Scientist: An arginine juts from a helix in the middle of this site. The target is a c-type cytochrome from Alphaproteobacteria, linked to methanol metabolism, and the design is a 67-residue minibinder.

The target sequence is: MQPDGTTDWATFNGFRRYSGNCLACHGPDGAGSSFGPALMESLKVLTYEQFYEVVVNGKTDVNTATTLKMPALGTDRNVMCYIDDIYAYLKARSDRAIGPGRPAKHDPKPPEAAEAEAACMAD

The starting binder is: LHEIYRKIKKLVSENKFDKAIDILHDLLVEYHELAKKSGPKSEKLKAIIFFLTKLMQYAVEKEEAMD

This is the structural model for those sequences.
Amino acid sequence: MQPDGTTDWATFNGFRRYSGNCLACHGPDGAGSSFGPALMESLKVLTYEQFYEVVVNGKTDVNTATTLKMPALGTDRNVMCYIDDIYAYLKARSDRAIGPGRPAKHDPKPPEAAEAEAACMAD
Amino acid sequence: LHEIYRKIKKLVSENKFDKAIDILHDLLVEYHELAKKSGPKSEKLKAIIFFLTKLMQYAVEKEEAMD
């Protein structure tokens, strides 16, 4: 977060892409739910590569009364094209660099983000 | 919850995404806190949370389409 409270584009877009793709299972603000763990806590110990691996390949949690499953999302372009944004958002939450809720201010979308998005979604 | 549905749809139709998302976020935090107090078996609270989560998904997807 910049000194004036402005959030970079990746973190802001990460909030939106998290909200659209992850929140249903992982709760608001990355804070967890009955369906999935608090990612803001998980990222205190997980590396980017470990986070990436779980998103791509999924994970099964067998320690509950029912088997809970993180689905393999590696073929979902709505997730994979924005995985770095989602990570940036969740890491910022984990580090307490941003507070809960929608960021009030954000940088404009940089041209390189638009280019990367277009290339990824075309695949 | 019908009133919340109509309010969110109206705000989204007016491109007031920040207001719609702020309302939904605050409700989701509130209902998640209630679910913690009520224990894991409250099917009514789970249904409300799911409904609000789908509205959140709708609101952010509409905003993303305007990028």
């Amino acid at each position: 977060m910049q000194p004036d409270g402005t959030t970079d584009w990746a973190t802001f877009n990460g909030f939106r892409r998290y909200s659209g793709n992850c929140l249903a299972c992982h709760g608001p603000d990355g804070a967890g739910s009955s369906f999935g763990p608090a990612l803001m806590e998980s990222l205190k110990v997980l590396t980017y590569e470990q986070f990436y691996e779980v998103v791509v390949n999924g994970k099964t949690d067998v320690n509950t009364a029912t088997t809970l499953k993180m689905p393999a999302l590696g073929t979902d372009r709505n997730v994979m094209c924005y995985i770095d944004d989602i990570y940036a958002y969740l890491k910022a939450r984990s580090d307490r660099a941003i507070g809960p809720g929608r960021p009030a201010k954000h940088d404009p979308k940089p041209p390189e983000a638009a280019e990367a998005e277009a290339a990824c979604m075309a695949d | 919850l019908h009133e919340i549905y109509r309010k969110i749809k109206k705000l989204v139709s007016e491109n007031k995404f920040d207001k719609a998302i702020d309302i939904l976020h605050d409700l989701l935090v509130e209902y998640h806190e209630l679910a913690k107090k009520s224990g894991p078996k409250s099917e009514k609270l789970k249904a409300i949370i799911f409904f609000l989560t789908k509205l959140m998904q709708y609101a952010v997807e509409k905003e993303e389409a305007m990028d």

Colleague: That arginine is the target's R16. The binder's helix 3 and tail lie along its helix, while binder helix 2 meets the target loops carrying P28 and R102. Every structure and binding outcome here is computed, and none is measured. Each mutant is compared with the parent, the best design so far.

Scientist: Are M56L and Q57I, together in helix 3, expected to raise or lower affinity?

Colleague: They are expected to lower it. Leucine keeps methionine's contact with target S19 and adds L23. Isoleucine still touches target G20 but loses glutamine's hydrogen bond to its backbone. That loss may be the cost, though the pair doesn't isolate either swap.

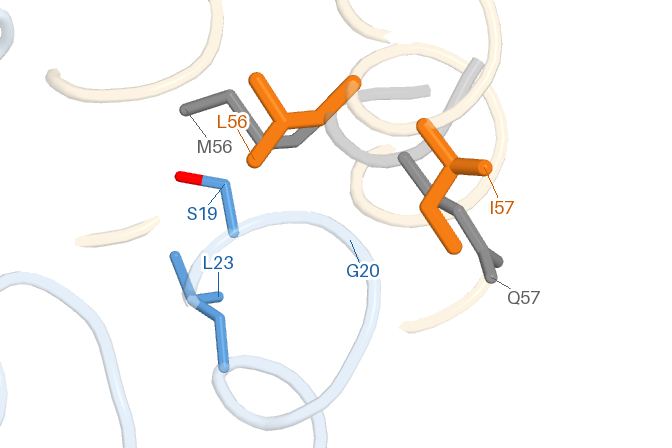
M56L and Q57I near target S19, G20 and L23, with old side chains gray, new ones orange and target residues blue. Only one of the repeated predictions is pictured each time, with dashes for its possible hydrogen bonds; the text counts only contacts that most of the models share.

Scientist: Is the helix 3 mutant V60L better than the parent, worse, or the same?

Colleague: Far worse, by prediction. Leucine keeps valine's contact with target R16 and reaches S19, but binder M56 loses S19 and binder E63 loses its salt bridge to R16. The extra bulk seems to displace its neighbours.

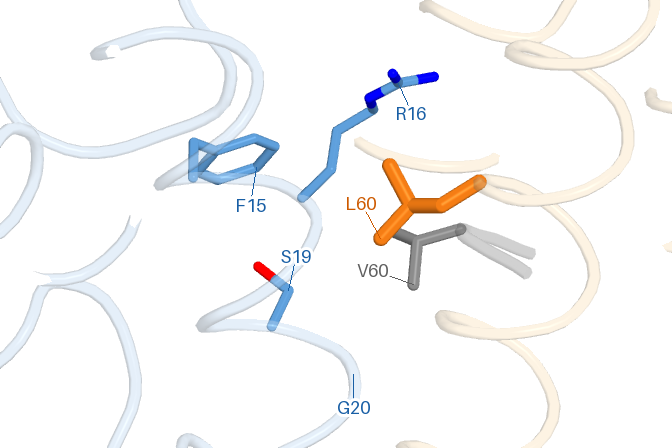
V60L beside target F15, R16, S19 and G20.

Scientist: Does D18Q, in helix 2, loosen the binder's hold?

Colleague: No, the modelled hold is about the same. Aspartate rests against target R102, and glutamine adds hydrogen bonds to that residue's side chain and backbone. They may merely replace bonds to water. The parent keeps D18.

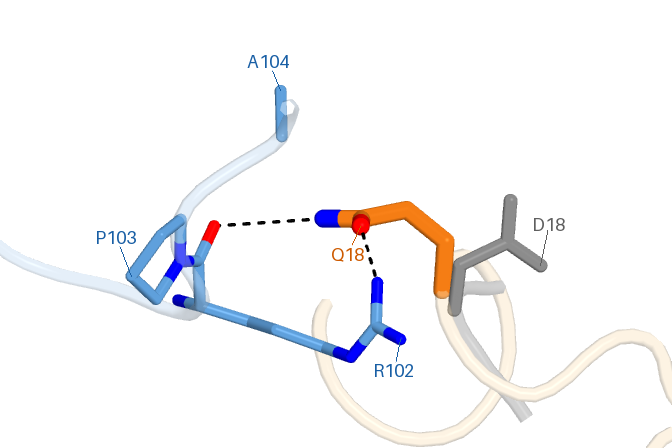
D18Q with target R102, P103 and A104.

Scientist: Does D67R, at the tail's tip, make a better or a worse binder?

Colleague: A far worse one, as computed. Aspartate touches target W9 and forms a salt bridge with R16, whereas arginine finds no lasting contact. Binder D18 and E64 gain salt bridges, apparently too little to offset putting a positive charge beside a positive patch.

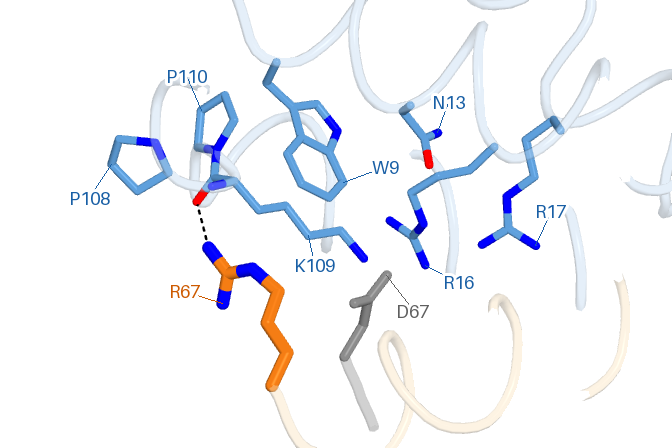
D67R amid target W9, N13, R16, R17 and K109.

Scientist: Should E63L, in helix 3, enhance affinity or reduce it?

Colleague: The prediction is a reduction. Glutamate pairs with both R16 and R102 of the target, and leucine trades those salt bridges for contact with target F12. A greasy contact seems a poor substitute for a charge between two arginines.

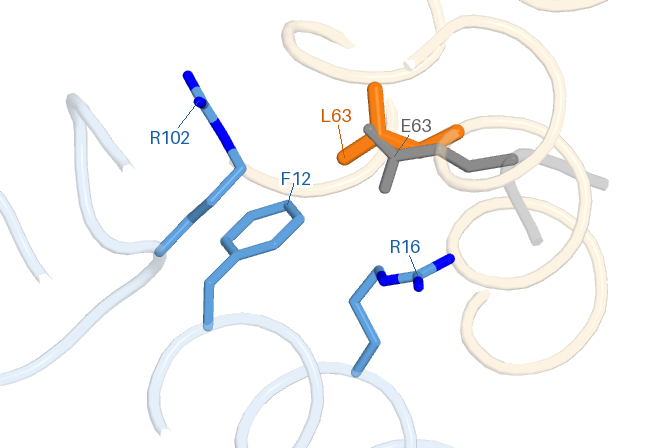
E63L with target F12, R16 and R102.

Scientist: How does I21D with H32S, both in helix 2, compare with the parent?

Colleague: It is predicted to bind worse. Aspartate gains a salt bridge to target R102 but gives up isoleucine's packing against F15. Serine, like histidine, touches target P28. Uncovering F15 is a plausible cost, but either swap could be responsible.

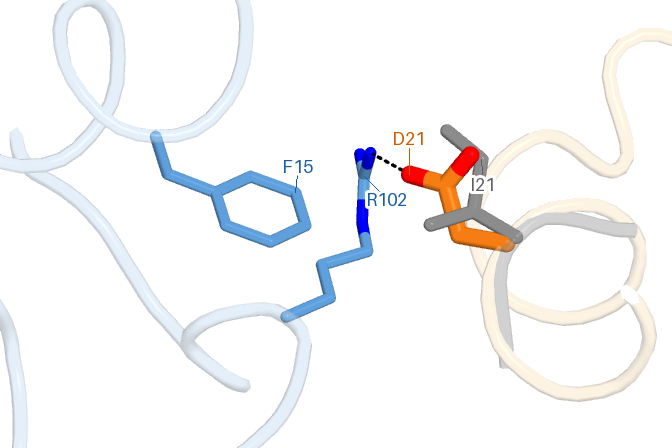
I21D beside target F15 and R102.

Scientist: Does D18I weaken the grip?

Colleague: Yes, the computed grip is weaker. Isoleucine still touches target R102, while contacts elsewhere are both gained and lost. Since glutamine is tolerated, this position may need polarity more than charge.

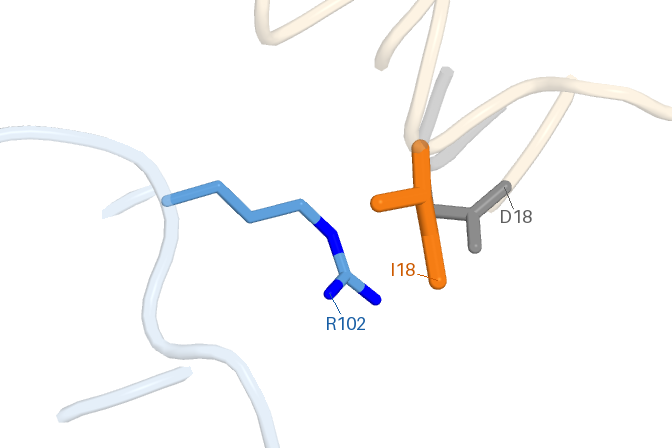
D18I next to target R102.

Scientist: Is the binder better or worse with A35Y, in helix 2?

Colleague: Better, by prediction, and this mutant becomes the parent. Alanine has no stable contact, but tyrosine reaches target S34 and F35, and binder H32 also meets F35. The ring probably helps by extending the interface along that loop.

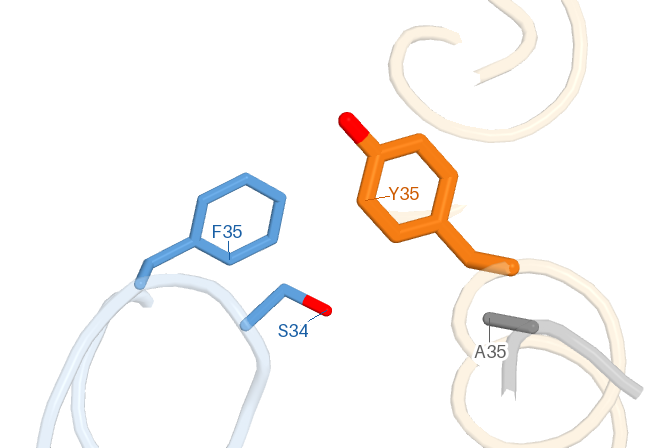
A35Y with target S34 and F35.

Scientist: Which way should H32Q together with M56L move affinity?

Colleague: It is expected to rise, and both swaps carry forward. Glutamine keeps target P28, exchanges F35 for S33 and hydrogen-bonds to the backbone of G32. Leucine again adds target L23 to S19. M56L has now appeared in a losing pair and a winning one, so its own share is unknown.

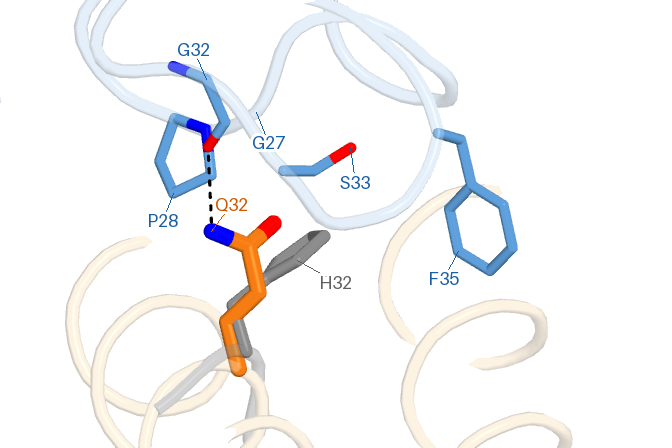
H32Q among target G27, P28, G32, S33 and F35.

Scientist: Is D67L better than this new parent, worse, or the same?

Colleague: Far worse in the model. Leucine preserves the contact with target W9 but cannot form the salt bridge to R16, and binder E63 stops packing against that arginine. Touching W9 appears not to be enough.

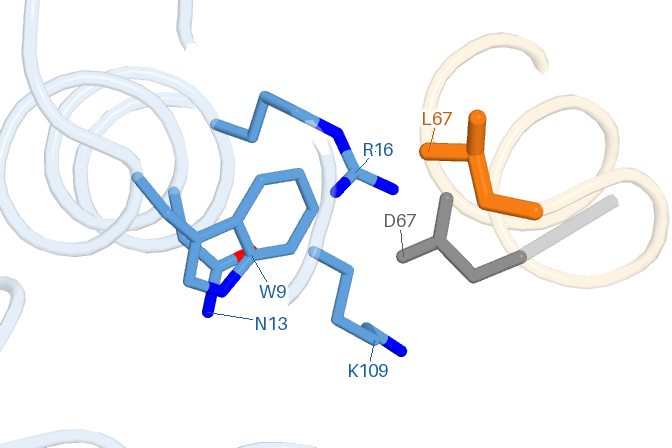
D67L near target W9, N13, R16 and K109.

Scientist: Does D67N reduce the hold?

Colleague: Yes, the predicted hold drops sharply. Asparagine is nearly aspartate's shape without the charge, yet it keeps neither W9 nor R16 on the target. Alongside arginine and leucine, that points to the negative charge as what matters.

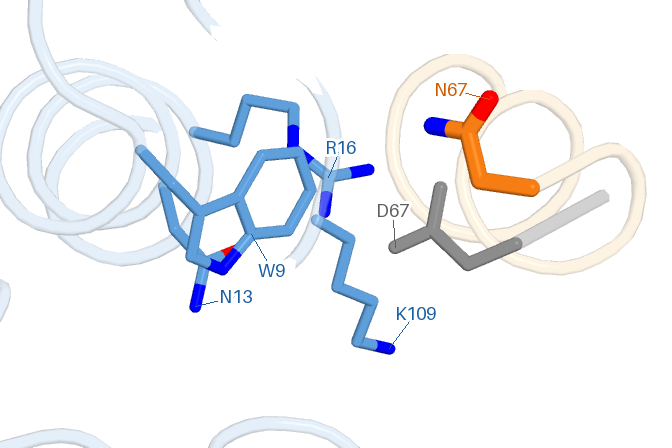
D67N with target W9, N13, R16 and K109.

Scientist: Does E64K, in helix 3, give a better or a worse binder?

Colleague: A much worse one is predicted. Glutamate lies against target R16 and R17 and forms a salt bridge with R17. Lysine touches only R17 and brings a like charge close to it, which suggests repulsion.

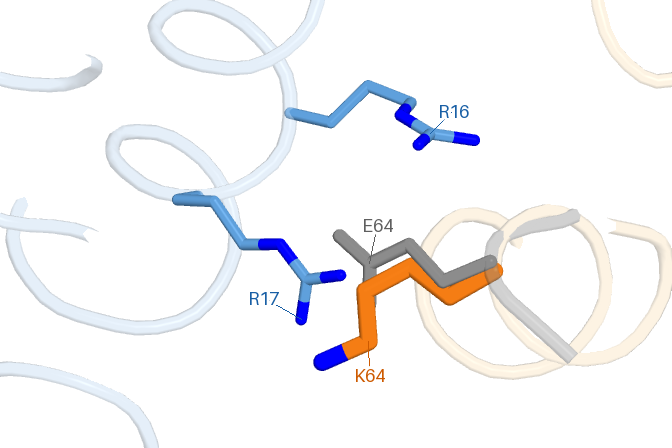
E64K facing target R16 and R17.

Scientist: Is E64T expected to enhance or reduce affinity?

Colleague: It is expected to do neither, so E64 stays. Threonine touches both target arginines without a salt bridge, which makes that bridge look dispensable. Binder D67 loses target W9 here just as with lysine, so that loss is unlikely to explain lysine's penalty.

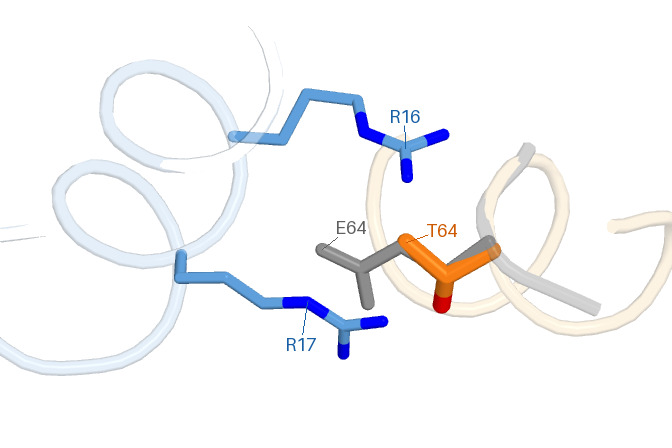
E64T beside target R16 and R17.

Scientist: Where does L56W stand against the parent?

Colleague: Its computed binding is far worse. Tryptophan keeps target S19 and L23, adds F15 and P28, and hydrogen-bonds to S19. But binder V29 loses target P28, E63 its bridge to target R16, and D67 its contact with target W9. The large ring may wedge the surfaces apart.

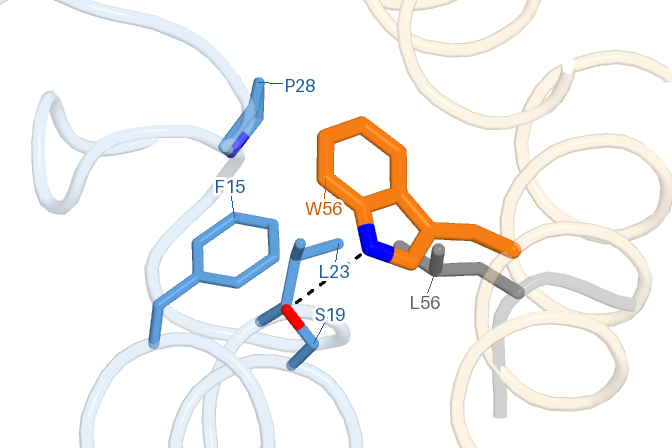
L56W among target F15, S19, L23 and P28.

Scientist: Does L28R, in helix 2, loosen the hold?

Colleague: No, the modelled hold is firmer, and the swap joins the parent. Leucine only grazes target L23 and P28, while arginine settles against both. No salt bridge appears, so its reach is the likelier benefit. The gain comes even though binder Y35 leaves target S34 and F35, and binder K46 also leaves F35.

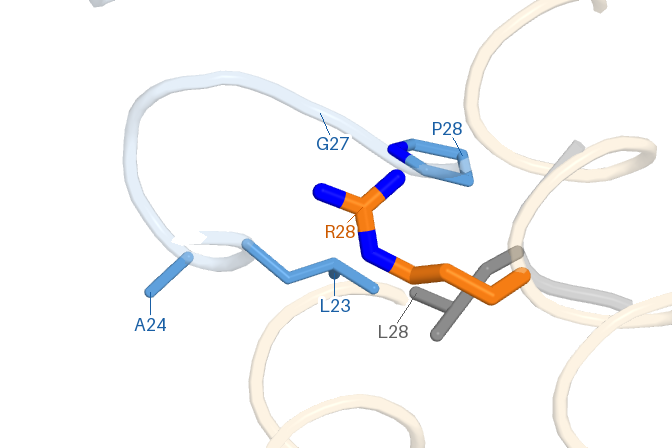
L28R with target L23, A24, G27 and P28.

Scientist: Does E64V make the binder better or worse?

Colleague: Neither; it is predicted to stay comparable, and the parent keeps E64. Like threonine, valine lies against target R16 and R17 without the salt bridge. Even a small nonpolar side chain seems acceptable here.

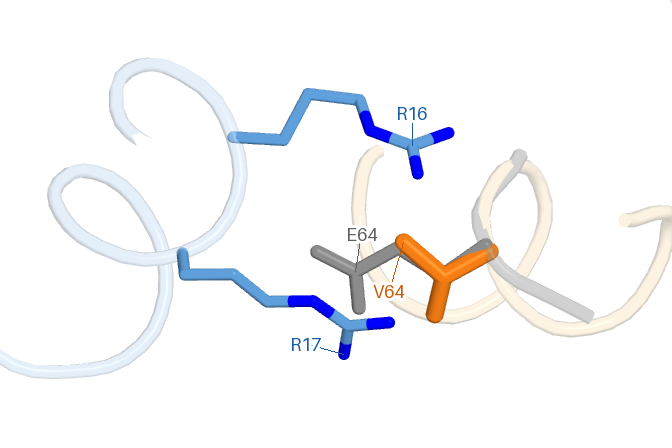
E64V near target R16 and R17.

Scientist: Should V60Y raise or lower affinity?

Colleague: It is expected to lower it greatly. Valine sits against target R16, but the tyrosine mutant has no reliably modelled pose, so contacts can't explain the result. Crowding would fit both this and V60L.

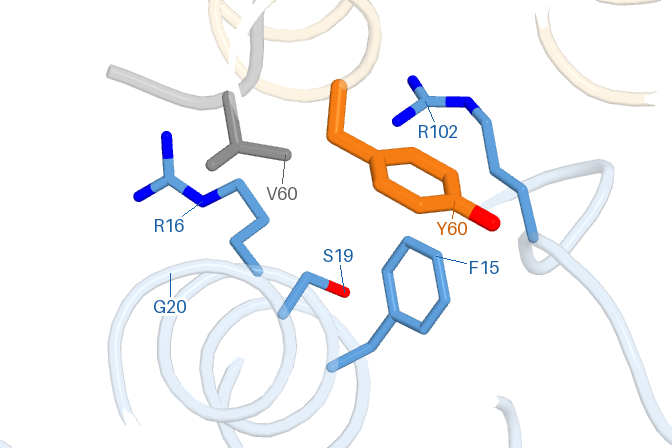
V60Y with target F15, R16, S19, G20 and R102.

Scientist: Is R28K better than the parent, worse, or the same?

Colleague: Far worse, as computed. Lysine keeps the charge and target L23 but loses P28, and binder Q32 lets go of target G32 and S33. Binder Q57 regains its hydrogen bond to target G20 without making up the loss. Arginine's longer, flat-ended shape probably matters more than charge alone.

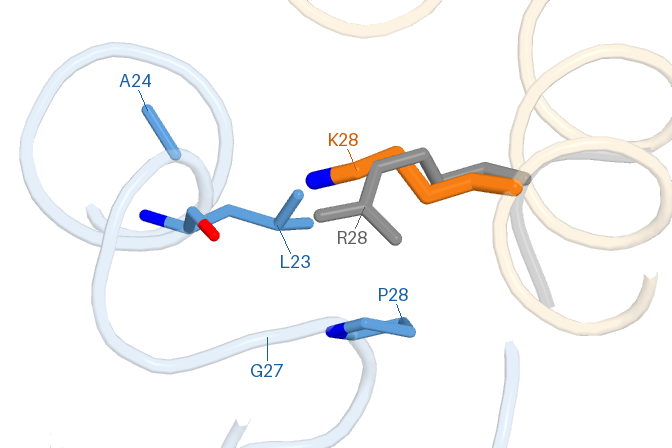
R28K beside target L23, A24, G27 and P28.

Scientist: With R28 in the parent, does E64K reduce the hold?

Colleague: Yes, the predicted hold is again far weaker. Lysine now touches both target arginines, but its positive charge still sits by R17. Along helix 3, L56 loses target S19, Q57 loses target G20, and E63 loses its bridge to target R16, as though repulsion shifts the helix.

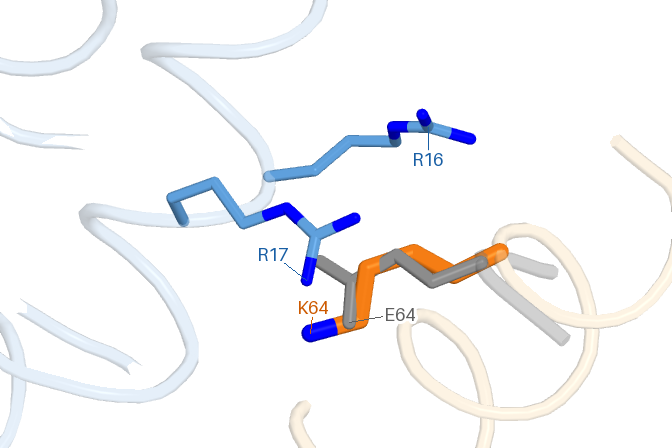
E64K with target R16 and R17.

Scientist: Which design comes out best overall?

Colleague: The one carrying L28R, H32Q, A35Y and M56L. It is predicted to bind far better than the start, and its interface is modelled with confidence.

Its sequence is: LHEIYRKIKKLVSENKFDKAIDILHDLRVEYQELYKKSGPKSEKLKAIIFFLTKLLQYAVEKEEAMD

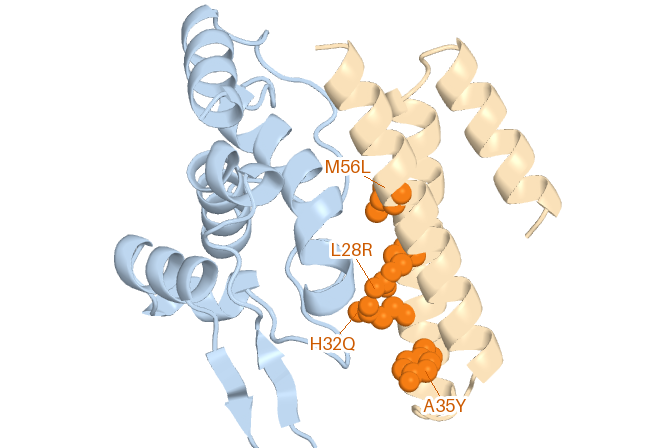
The final complex, with the target pale blue, the binder pale orange and side chains that differ from the start as orange spheres.

Scientist: So what does this target want from a binder?

Colleague: The predictions favor acidic side chains at binder positions 63 and 67, with E63 between target R16 and R102, and D67 by target R16 and K109. Position 64 accepts glutamate, threonine or valine, but lysine is best avoided. In the middle, they favor modest hydrophobic side chains, valine at 60 and leucine at 56, and the bulkier replacements do much worse even when they add contacts.

On helix 2, they favor arginine over leucine or lysine at 28, against target L23 and P28, and a polar residue at 18, beside target R102. Isoleucine at 21 on target F15 and glutamine at 32 on the target's G32 backbone also look suitable, though that evidence comes from paired swaps. Tyrosine at 35 helps when introduced, but has no steady contact in the final model, so its continuing value is uncertain.